# Reading the interface of a minibinder against a nucleotide adenylyltransferase

The binder covers a patch of helices and neighboring loops, with both nonpolar and charged side chains, on a probable nicotinate-nucleotide adenylyltransferase from Bacillaceae.

Target sequence: MKKVGILGGTFDPPHIGHLLMAEEARMQMSLDEIWWMPNYLPPHKEKVSNTSNDDRLAMVNSMVGLHESFRLCDVELRRTGPSYTADTMDVLTKRYKDIQFFFIMGEDSLETLDQWHESERLKSLVSFIVIPRPGYRRPRENVSDGITVIDAPAVDISSSDIREAVAAGNMNRFLLTKEVYHVIKERRLYDDQ

Starting minibinder, 63 residues: NRNSPRALRRRARLFVRGFLGTDDPRMIEVAYELLREPRFREGRLSPEAFYESVEREYRRLYG

The predicted pose of the binder on its target:
Amino acid sequence: MKKVGILGGTFDPPHIGHLLMAEEARMQMSLDEIWWMPNYLPPHKEKVSNTSNDDRLAMVNSMVGLHESFRLCDVELRRTGPSYTADTMDVLTKRYKDIQFFFIMGEDSLETLDQWHESERLKSLVSFIVIPRPGYRRPRENVSDGITVIDAPAVDISSSDIREAVAAGNMNRFLLTKEVYHVIKERRLYDDQ
Amino acid sequence: NRNSPRALRRRARLFVRGFLGTDDPRMIEVAYELLREPRFREGRLSPEAFYESVEREYRRLYG
Repeated sequence: MKKVGILGGTFDPPHIGHLLMAEEARMQMSLDEIWWMPNYLPPHKEKVSNTSNDDRLAMVNSMVGLHESFRLCDVELRRTGPSYTADTMDVLTKRYKDIQFFFIMGEDSLETLDQWHESERLKSLVSFIVIPRPGYRRPRENVSDGITVIDAPAVDISSSDIREAVAAGNMNRFLLTKEVYHVIKERRLYDDQ
Repeated sequence: NRNSPRALRRRARLFVRGFLGTDDPRMIEVAYELLREPRFREGRLSPEAFYESVEREYRRLYG
């Protein structure tokens, strides 16, 4: 049975932290593929929502191009409005009956997993791969059945920090991959206050 | 083991390809050797420190 990791996120922009999560999960859990799954970005309070779903898709596609085992999963972008992960994984598991799915998330997401929409249903559909934060919990211990915490280095960079830096005219080229940097510059993403 | 030589080489290739835009095997080997250092494989990774070290060491070795 093919093993696929799902890396969900807004990717506004994608950065080295996402890349590390993808590769560490792939290697340590012996996954065959990582599917980068951008969410639908709803209207909300953040000022930097001037990026379109197409802009985020272009940046995610450049990340997918870095490794033959990375694939784009655009299922949530094909819907209007936000998706619950349980609904998305129900669609994917019904469509791909020969795939075992692993949902990749940070340790902060693990703390709230039981509060997610239909969390028990979601746990019946997928296994979880948790990227820990240093000093937060012991690496390599299973929390419960179907949840595996792996050991990975932390990167102290967030998409919001990157957006703020671009708006201030202070973007360092090492915060992003070359192609993500190029998309941001060419399309003038995050360019103003 | 995420710090095995195989895992570190795969990580090095991914980082060099993504952030430096090259598949140069010499640069990948430099990145691999740097990832063996505790400051780059443990705890908190500083992307700027890592890539500056890769470029500096590559220049030192290969001009």

Structures and effects alike are computed rather than measured, with each effect drawn from a comparison of predicted interfaces. Every step alters the best design so far and is judged against it. Residues belong to the binder unless marked as the target's.

## Step 1: R17W/F19R

Problem: The starting design cannot be placed reliably on the target, so R17 and F19 in helix 1 have no known partners. What does R17W/F19R do?

Solution: The predicted effect is negative. The variant's placement is also uncertain, so contacts cannot explain why.

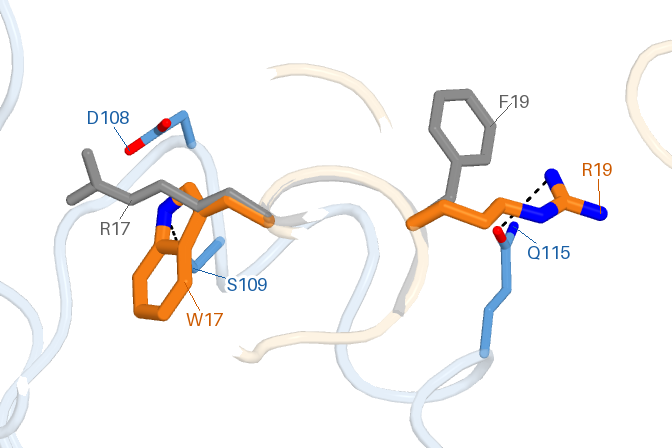
R17W/F19R near target D108, S109 and Q115, with the old binder laid onto the new pose (old side chains gray, new ones orange, target residues blue). Throughout, dashed lines are the polar contacts of just the one model drawn; the discussion ignores those that don't recur across predictions.

## Step 2: F19Y

Problem: F19Y adds a hydroxyl to a ring whose partners remain unknown. How does it fare?

Solution: It is expected to hurt, and the starting design stays. Again there is no dependable pose to interpret.

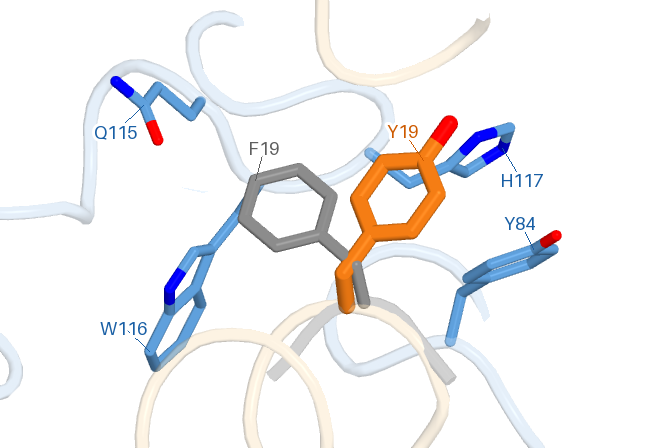
F19Y near target Y84, Q115, W116 and H117, with the old binder laid onto the new pose.

## Step 3: R10S

Problem: R10, also in helix 1, has no established contacts. What follows when R10S swaps its long, charged side chain for a small polar one?

Solution: The modelled interface improves greatly, and R10S is carried forward. The binder now has a well-defined position, with S10 hydrogen bonding to target E23 and R26 and resting against target M27. Serine probably fits where arginine would be crowded and repelled by target R26.

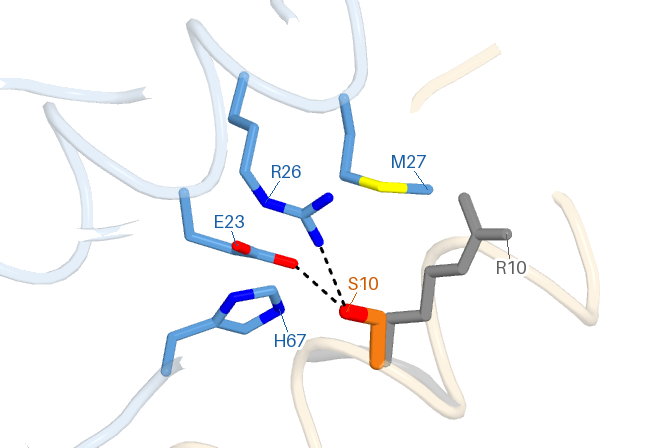
R10S with target E23, R26, M27 and H67.

## Step 4: E48Y

Problem: E48 in helix 3 lies against target F174. What happens when E48Y puts an aromatic ring there?

Solution: The substitution is predicted to impair binding. Y48 still meets target F174, but F15 loses target I16 and P47 loses target V155. The larger side chain may shift the binder away from those nonpolar partners.

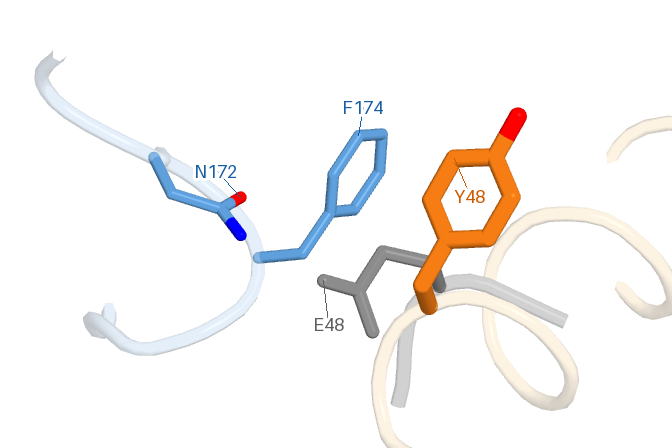
E48Y beside target N172 and F174.

## Step 5: R11K/G18A/F19K

Problem: In helix 1, R11 forms a salt bridge with target E24, and G18 shares a backbone hydrogen bond with target K178. F19 nestles among target I16, L19, F174, L176 and T177, its backbone bonding to target R173. What is the effect of R11K/G18A/F19K?

Solution: The modelled interface deteriorates sharply, and the binder's position becomes uncertain. Burying lysine's charge in the largely nonpolar site of F19 is a plausible cause, though no substitution is isolated.

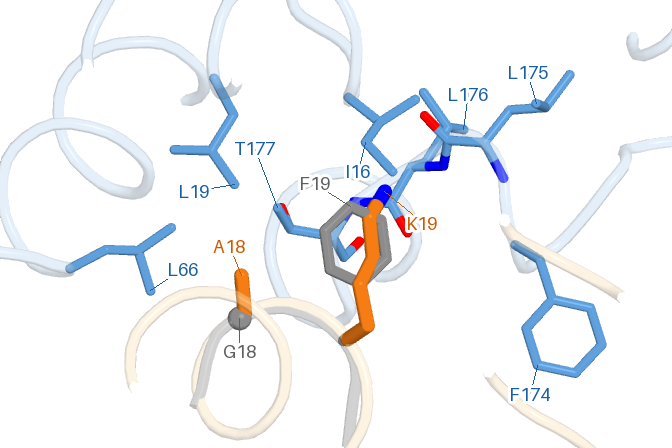
G18A/F19K laid onto the earlier pose, near target I16, L19, F174, L176 and T177.

## Step 6: S10T/R17K

Problem: S10 hydrogen bonds to target E23 and R26, while R17 leans on target L66 and bonds to its backbone. How does the conservative pair S10T/R17K fare?

Solution: The predicted effect is strongly negative. T10 only grazes target E23, R26 and H67. K17 stays against target L66 but bonds to the backbone of target G65. Contacts of L14 with target F70, F19 with target F174 and G43 with target A154 disappear. Threonine's extra methyl, lysine's shorter reach or both may displace helix 1.

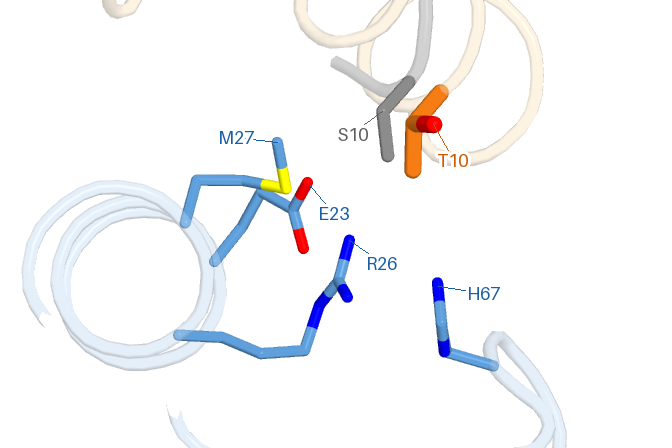
S10T with target E23, R26, M27 and H67.

## Step 7: R6Q/F15V

Problem: In helix 1, R6 just brushes target M27, and F15 covers target I16, L19 and L20. What does R6Q/F15V do?

Solution: The pair is expected to hurt. Q6 settles against target M27, but V15 has no lasting contact. L14 loses target F70 and G43 its bond to target A154, although Y51 gains a bond to the backbone of target F174. Valine may be too short to reach the nonpolar patch.

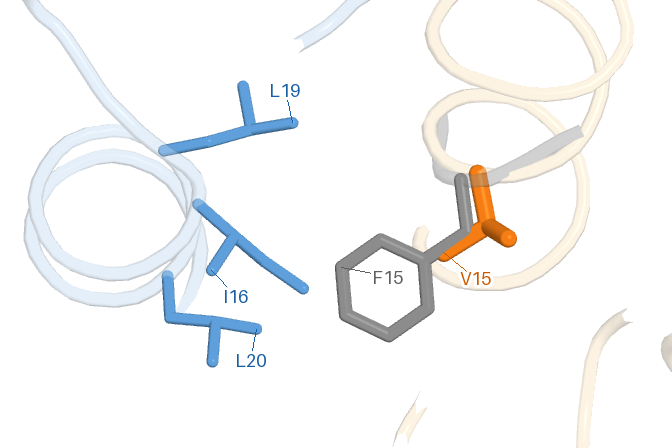
F15V with target I16, L19 and L20.

## Step 8: G18E

Problem: G18 bonds backbone to backbone with target K178. What happens when G18E adds an acidic side chain?

Solution: G18E is predicted to impair binding severely, and no reliable pose remains. Such a close backbone approach probably leaves little room for a long, charged group.

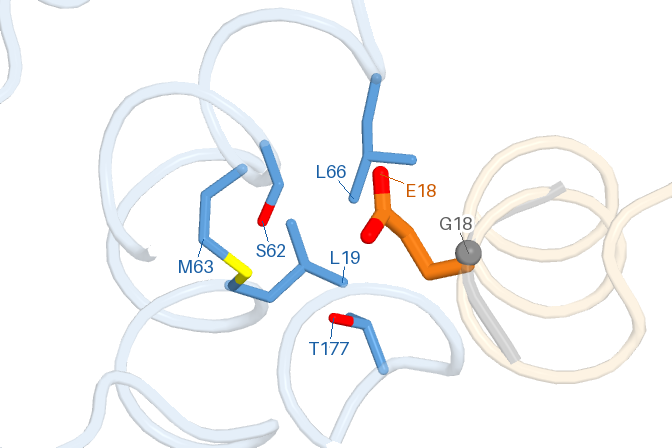
G18E laid onto the earlier pose, near target L19, S62, M63, L66 and T177.

## Step 9: E48R

Problem: E48 rests on target F174. Does reversing its charge with E48R matter?

Solution: The predicted effect is about neutral, so E48 stays. R48 keeps the contact, suggesting that it depends little on the sign of the charge. Elsewhere, R2 switches its salt bridge from target D151 to target E24, and F15 loses target I16.

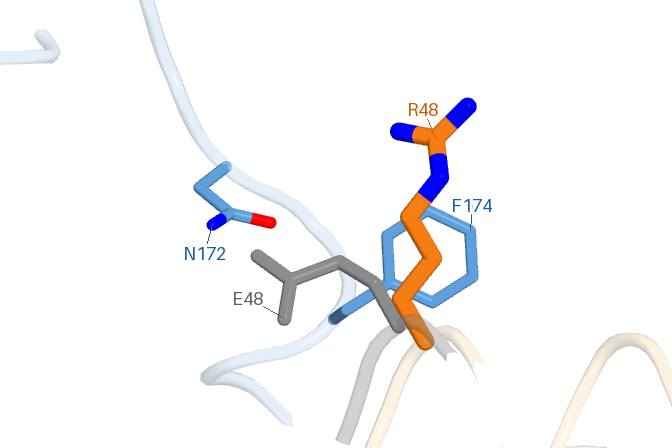
E48R beside target N172 and F174.

## Step 10: P47M

Problem: P47 in helix 3 touches target I16, V155 and F174. How does the more flexible P47M compare?

Solution: The modelled interface is about as good as before, and proline remains. M47 keeps only target I16, and R2 again switches to target E24. The contacts do not explain why the losses cost so little.

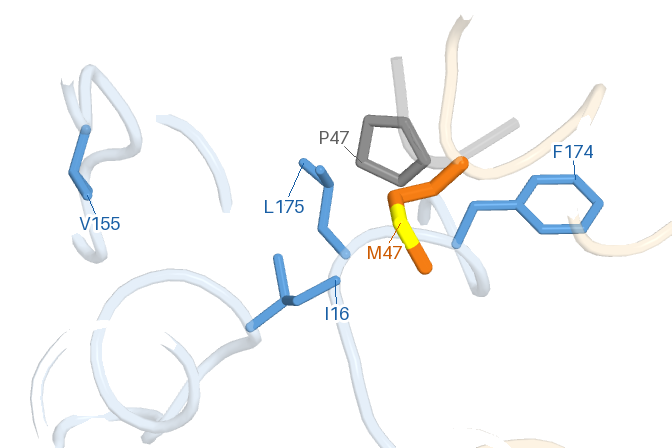
P47M among target I16, V155, F174 and L175.

## Step 11: L45F/S46D

Problem: In the loop before helix 3, L45 touches target V155 and shares a backbone hydrogen bond with target A154. S46 has no consistent partner. What does L45F/S46D do?

Solution: The pair is predicted to improve binding and joins the best design so far. F45 keeps both interactions and also reaches target I16, while D46 remains unengaged. G43 loses its bond to target A154, and P47 loses target V155. The ring's wider nonpolar reach may outweigh these losses, though aspartate could also stabilize the start of helix 3.

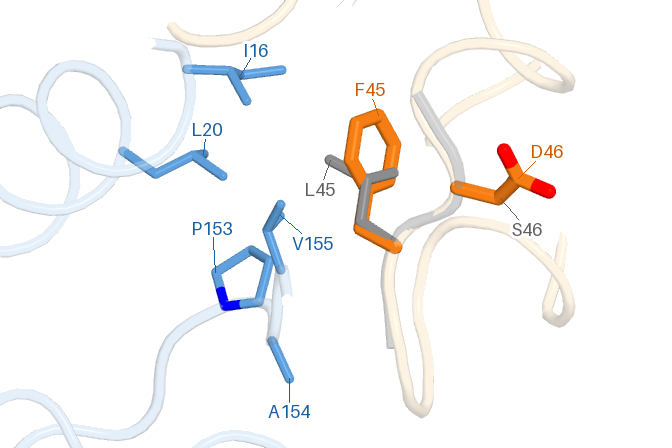
L45F/S46D with target I16, L20, P153, A154 and V155.

## Step 12: F15L

Problem: F15 now sits against target L19 and L20. What changes with F15L?

Solution: Predicted binding is essentially unchanged, and the substitution is not adopted. L15 meets target I16 instead, while R11 picks up target L20. Leucine seems large enough to keep this patch covered.

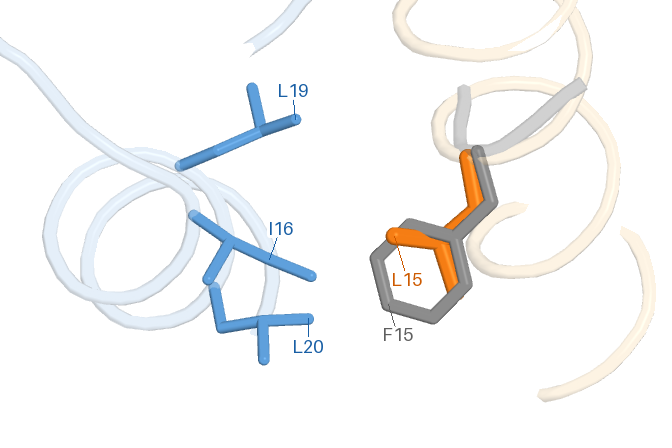
F15L with target I16, L19 and L20.

## Step 13: N1W/E48R

Problem: N1, at the binder's tip, skims target R140, and E48 contacts target F174. What is expected of N1W/E48R?

Solution: The modelled interface deteriorates. Yet W1 lies on target M27 and Q28, and R48 keeps target F174 while hydrogen bonding to target N172. The neutral E48R of step 9 casts suspicion on tryptophan, but the background differs, and the contacts offer no explanation.

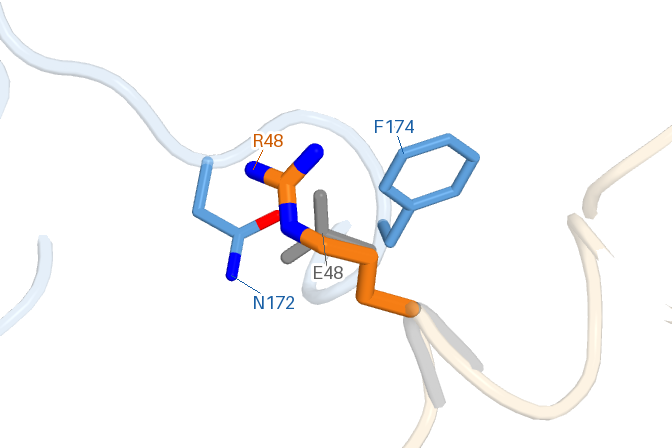
E48R with target N172 and F174.

## Step 14: G18A/F19W

Problem: G18 bonds to the backbone of target K178, and F19 sits among target I16, L19, F174, L176 and T177. What happens when G18A/F19W enlarges both?

Solution: The pair is expected neither to help nor to hurt, and is not kept. A18 retains the backbone bond and touches target T177. W19 contacts target I16 and hydrogen bonds to the backbones of target F174 and L176. These gains may be offset as F15 loses target L19, and F45 and P47 lose target I16.

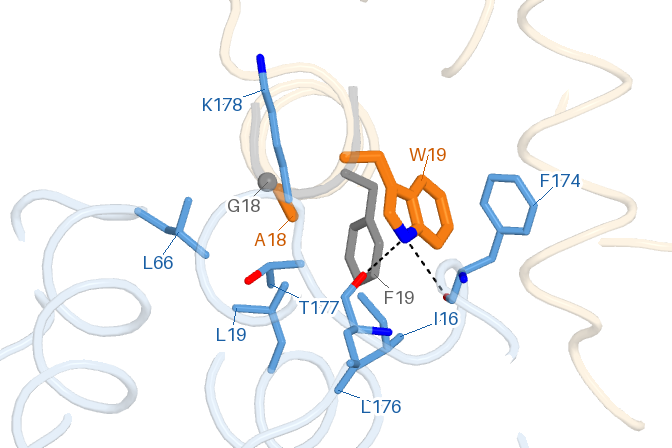
G18A/F19W with target I16, F174, L176, T177 and K178.

## Step 15: R11K/F15L/E52L

Problem: R11 pairs with target E24, F15 touches target L19 and L20, and E52 in helix 3 has no regular partner. How does R11K/F15L/E52L fare?

Solution: The predicted effect is positive, and all three are carried forward. K11 keeps the salt bridge and joins L15 and F45 against target L20, while L52 reaches target F174. G43 regains its bond to target A154, though F19 loses target L19 and L176. Since F15L alone is neutral, the gain probably involves added nonpolar contact from K11, L52 or the combination.

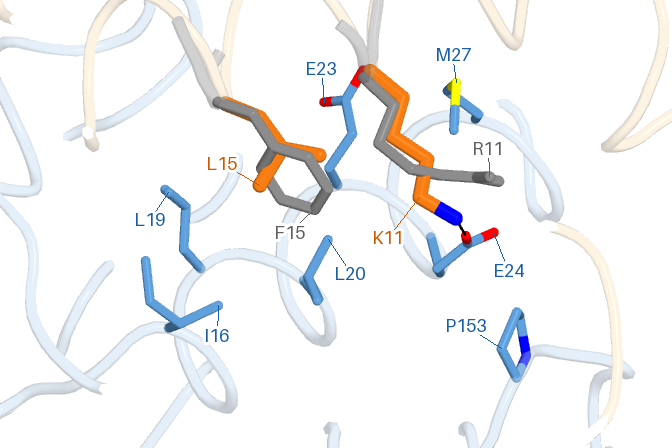
R11K/F15L with target I16, L19, L20 and E24.

## Step 16: S10H/K11V/E48M

Problem: S10 hydrogen bonds to target E23 and R26, K11 engages target L20 and E24, and E48 touches target F174. What does S10H/K11V/E48M do?

Solution: Together they are expected to hurt. H10 and V11 both contact target M27 instead, and M48 stays on target F174. Losing the hydrogen bonds and salt bridge is the likely cost, even though R41 now pairs with target E24.

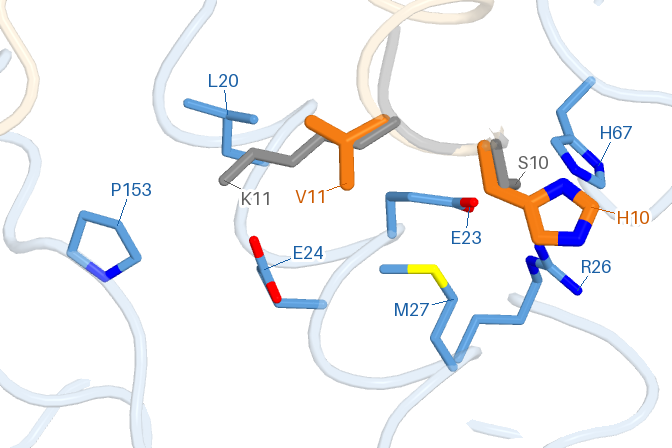
S10H/K11V with target L20, E23, E24, R26 and M27.

## Step 17: S10W/R17H

Problem: S10 bonds to target E23 and R26, and R17 to the backbone of target L66. What follows when S10W/R17H places rings at both positions?

Solution: The predicted effect is negative. W10 leans on target H67 and H17 on target L66, without the former hydrogen bonds. L14 also loses target F70, and F19 loses target I16. The rings apparently cannot make up for the polar interactions.

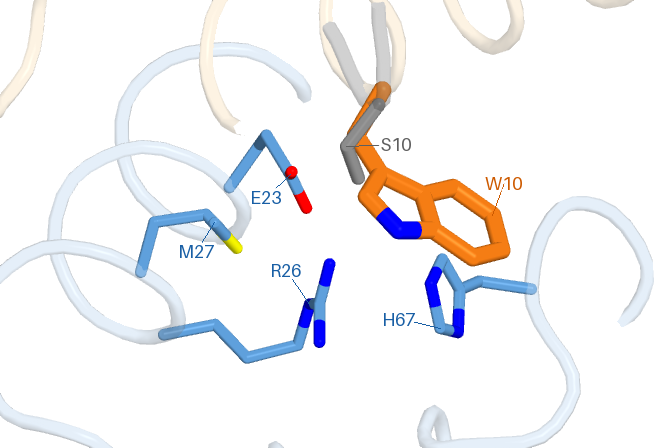
S10W with target E23, R26, M27 and H67.

## Step 18: R44V

Problem: Loop residue R44 touches target P134 and forms a salt bridge with target D156. What is the effect of R44V?

Solution: Predicted binding holds about level, so R44 stays. V44 contacts target P134 and A154, which may compensate for the missing salt bridge.

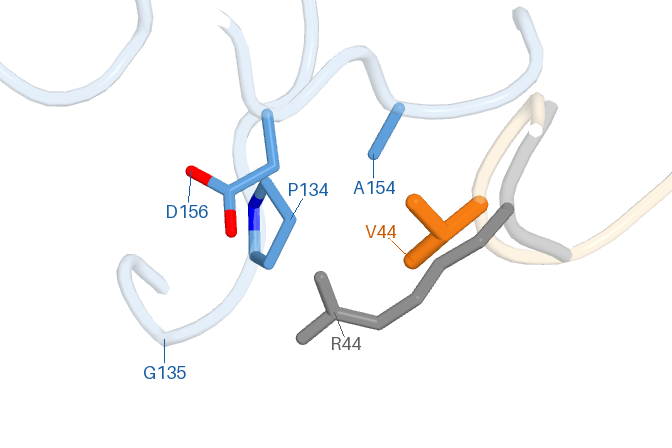
R44V with target P134, G135, A154 and D156.

## What this target wants from a binder

The best design overall, from step 15, carries R10S/R11K/F15L/L45F/S46D/E52L. Its interface is confidently modelled and predicted to be far better than the starting one.

Final sequence: NRNSPRALRSKARLLVRGFLGTDDPRMIEVAYELLREPRFREGRFDPEAFYLSVEREYRRLYG

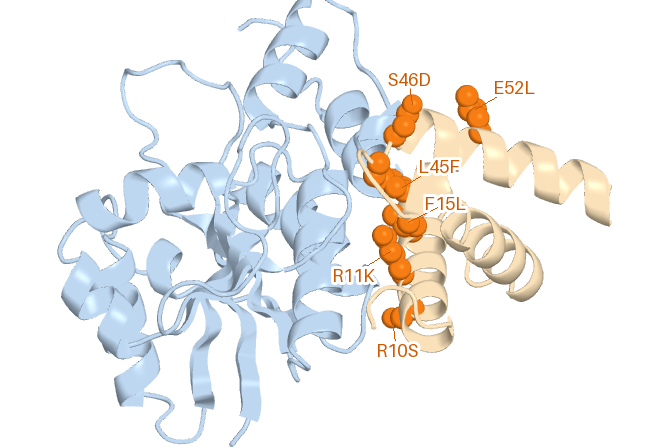
The final complex, with the target pale blue, the binder pale orange and side chains that differ from the start as orange spheres.

Along helix 1, the predictions favor serine at position 10, bonded to target E23 and R26; R10S is the only gain traced to a single substitution. Around it they favor basic side chains, with K11 at target E24, R13 at target E68 and R17 at the backbone of target L66. Position 18 does best when small, close to the backbone of target K178.

The favored nonpolar contacts come from L14 against target L19, L66 and F70, leucine or phenylalanine at 15 by target L20, and an aromatic ring at 19 by target I16 and F174. In the loop, G43 and F45 bond to the backbone of target A154, with the F45 ring on target L20. Helix 3 covers target F174 with E48, Y51 and L52. Positions 44 and 47 tolerate valine and methionine, respectively.

The predictions disfavor glutamate at 18 and tyrosine at 48, as well as tyrosine at 19 in the starting design. Variants with larger residues at 10, valine at 11 or 15, replacements for R17 or a positive charge at 19 also fare worse, though mostly in combinations that leave the blame shared.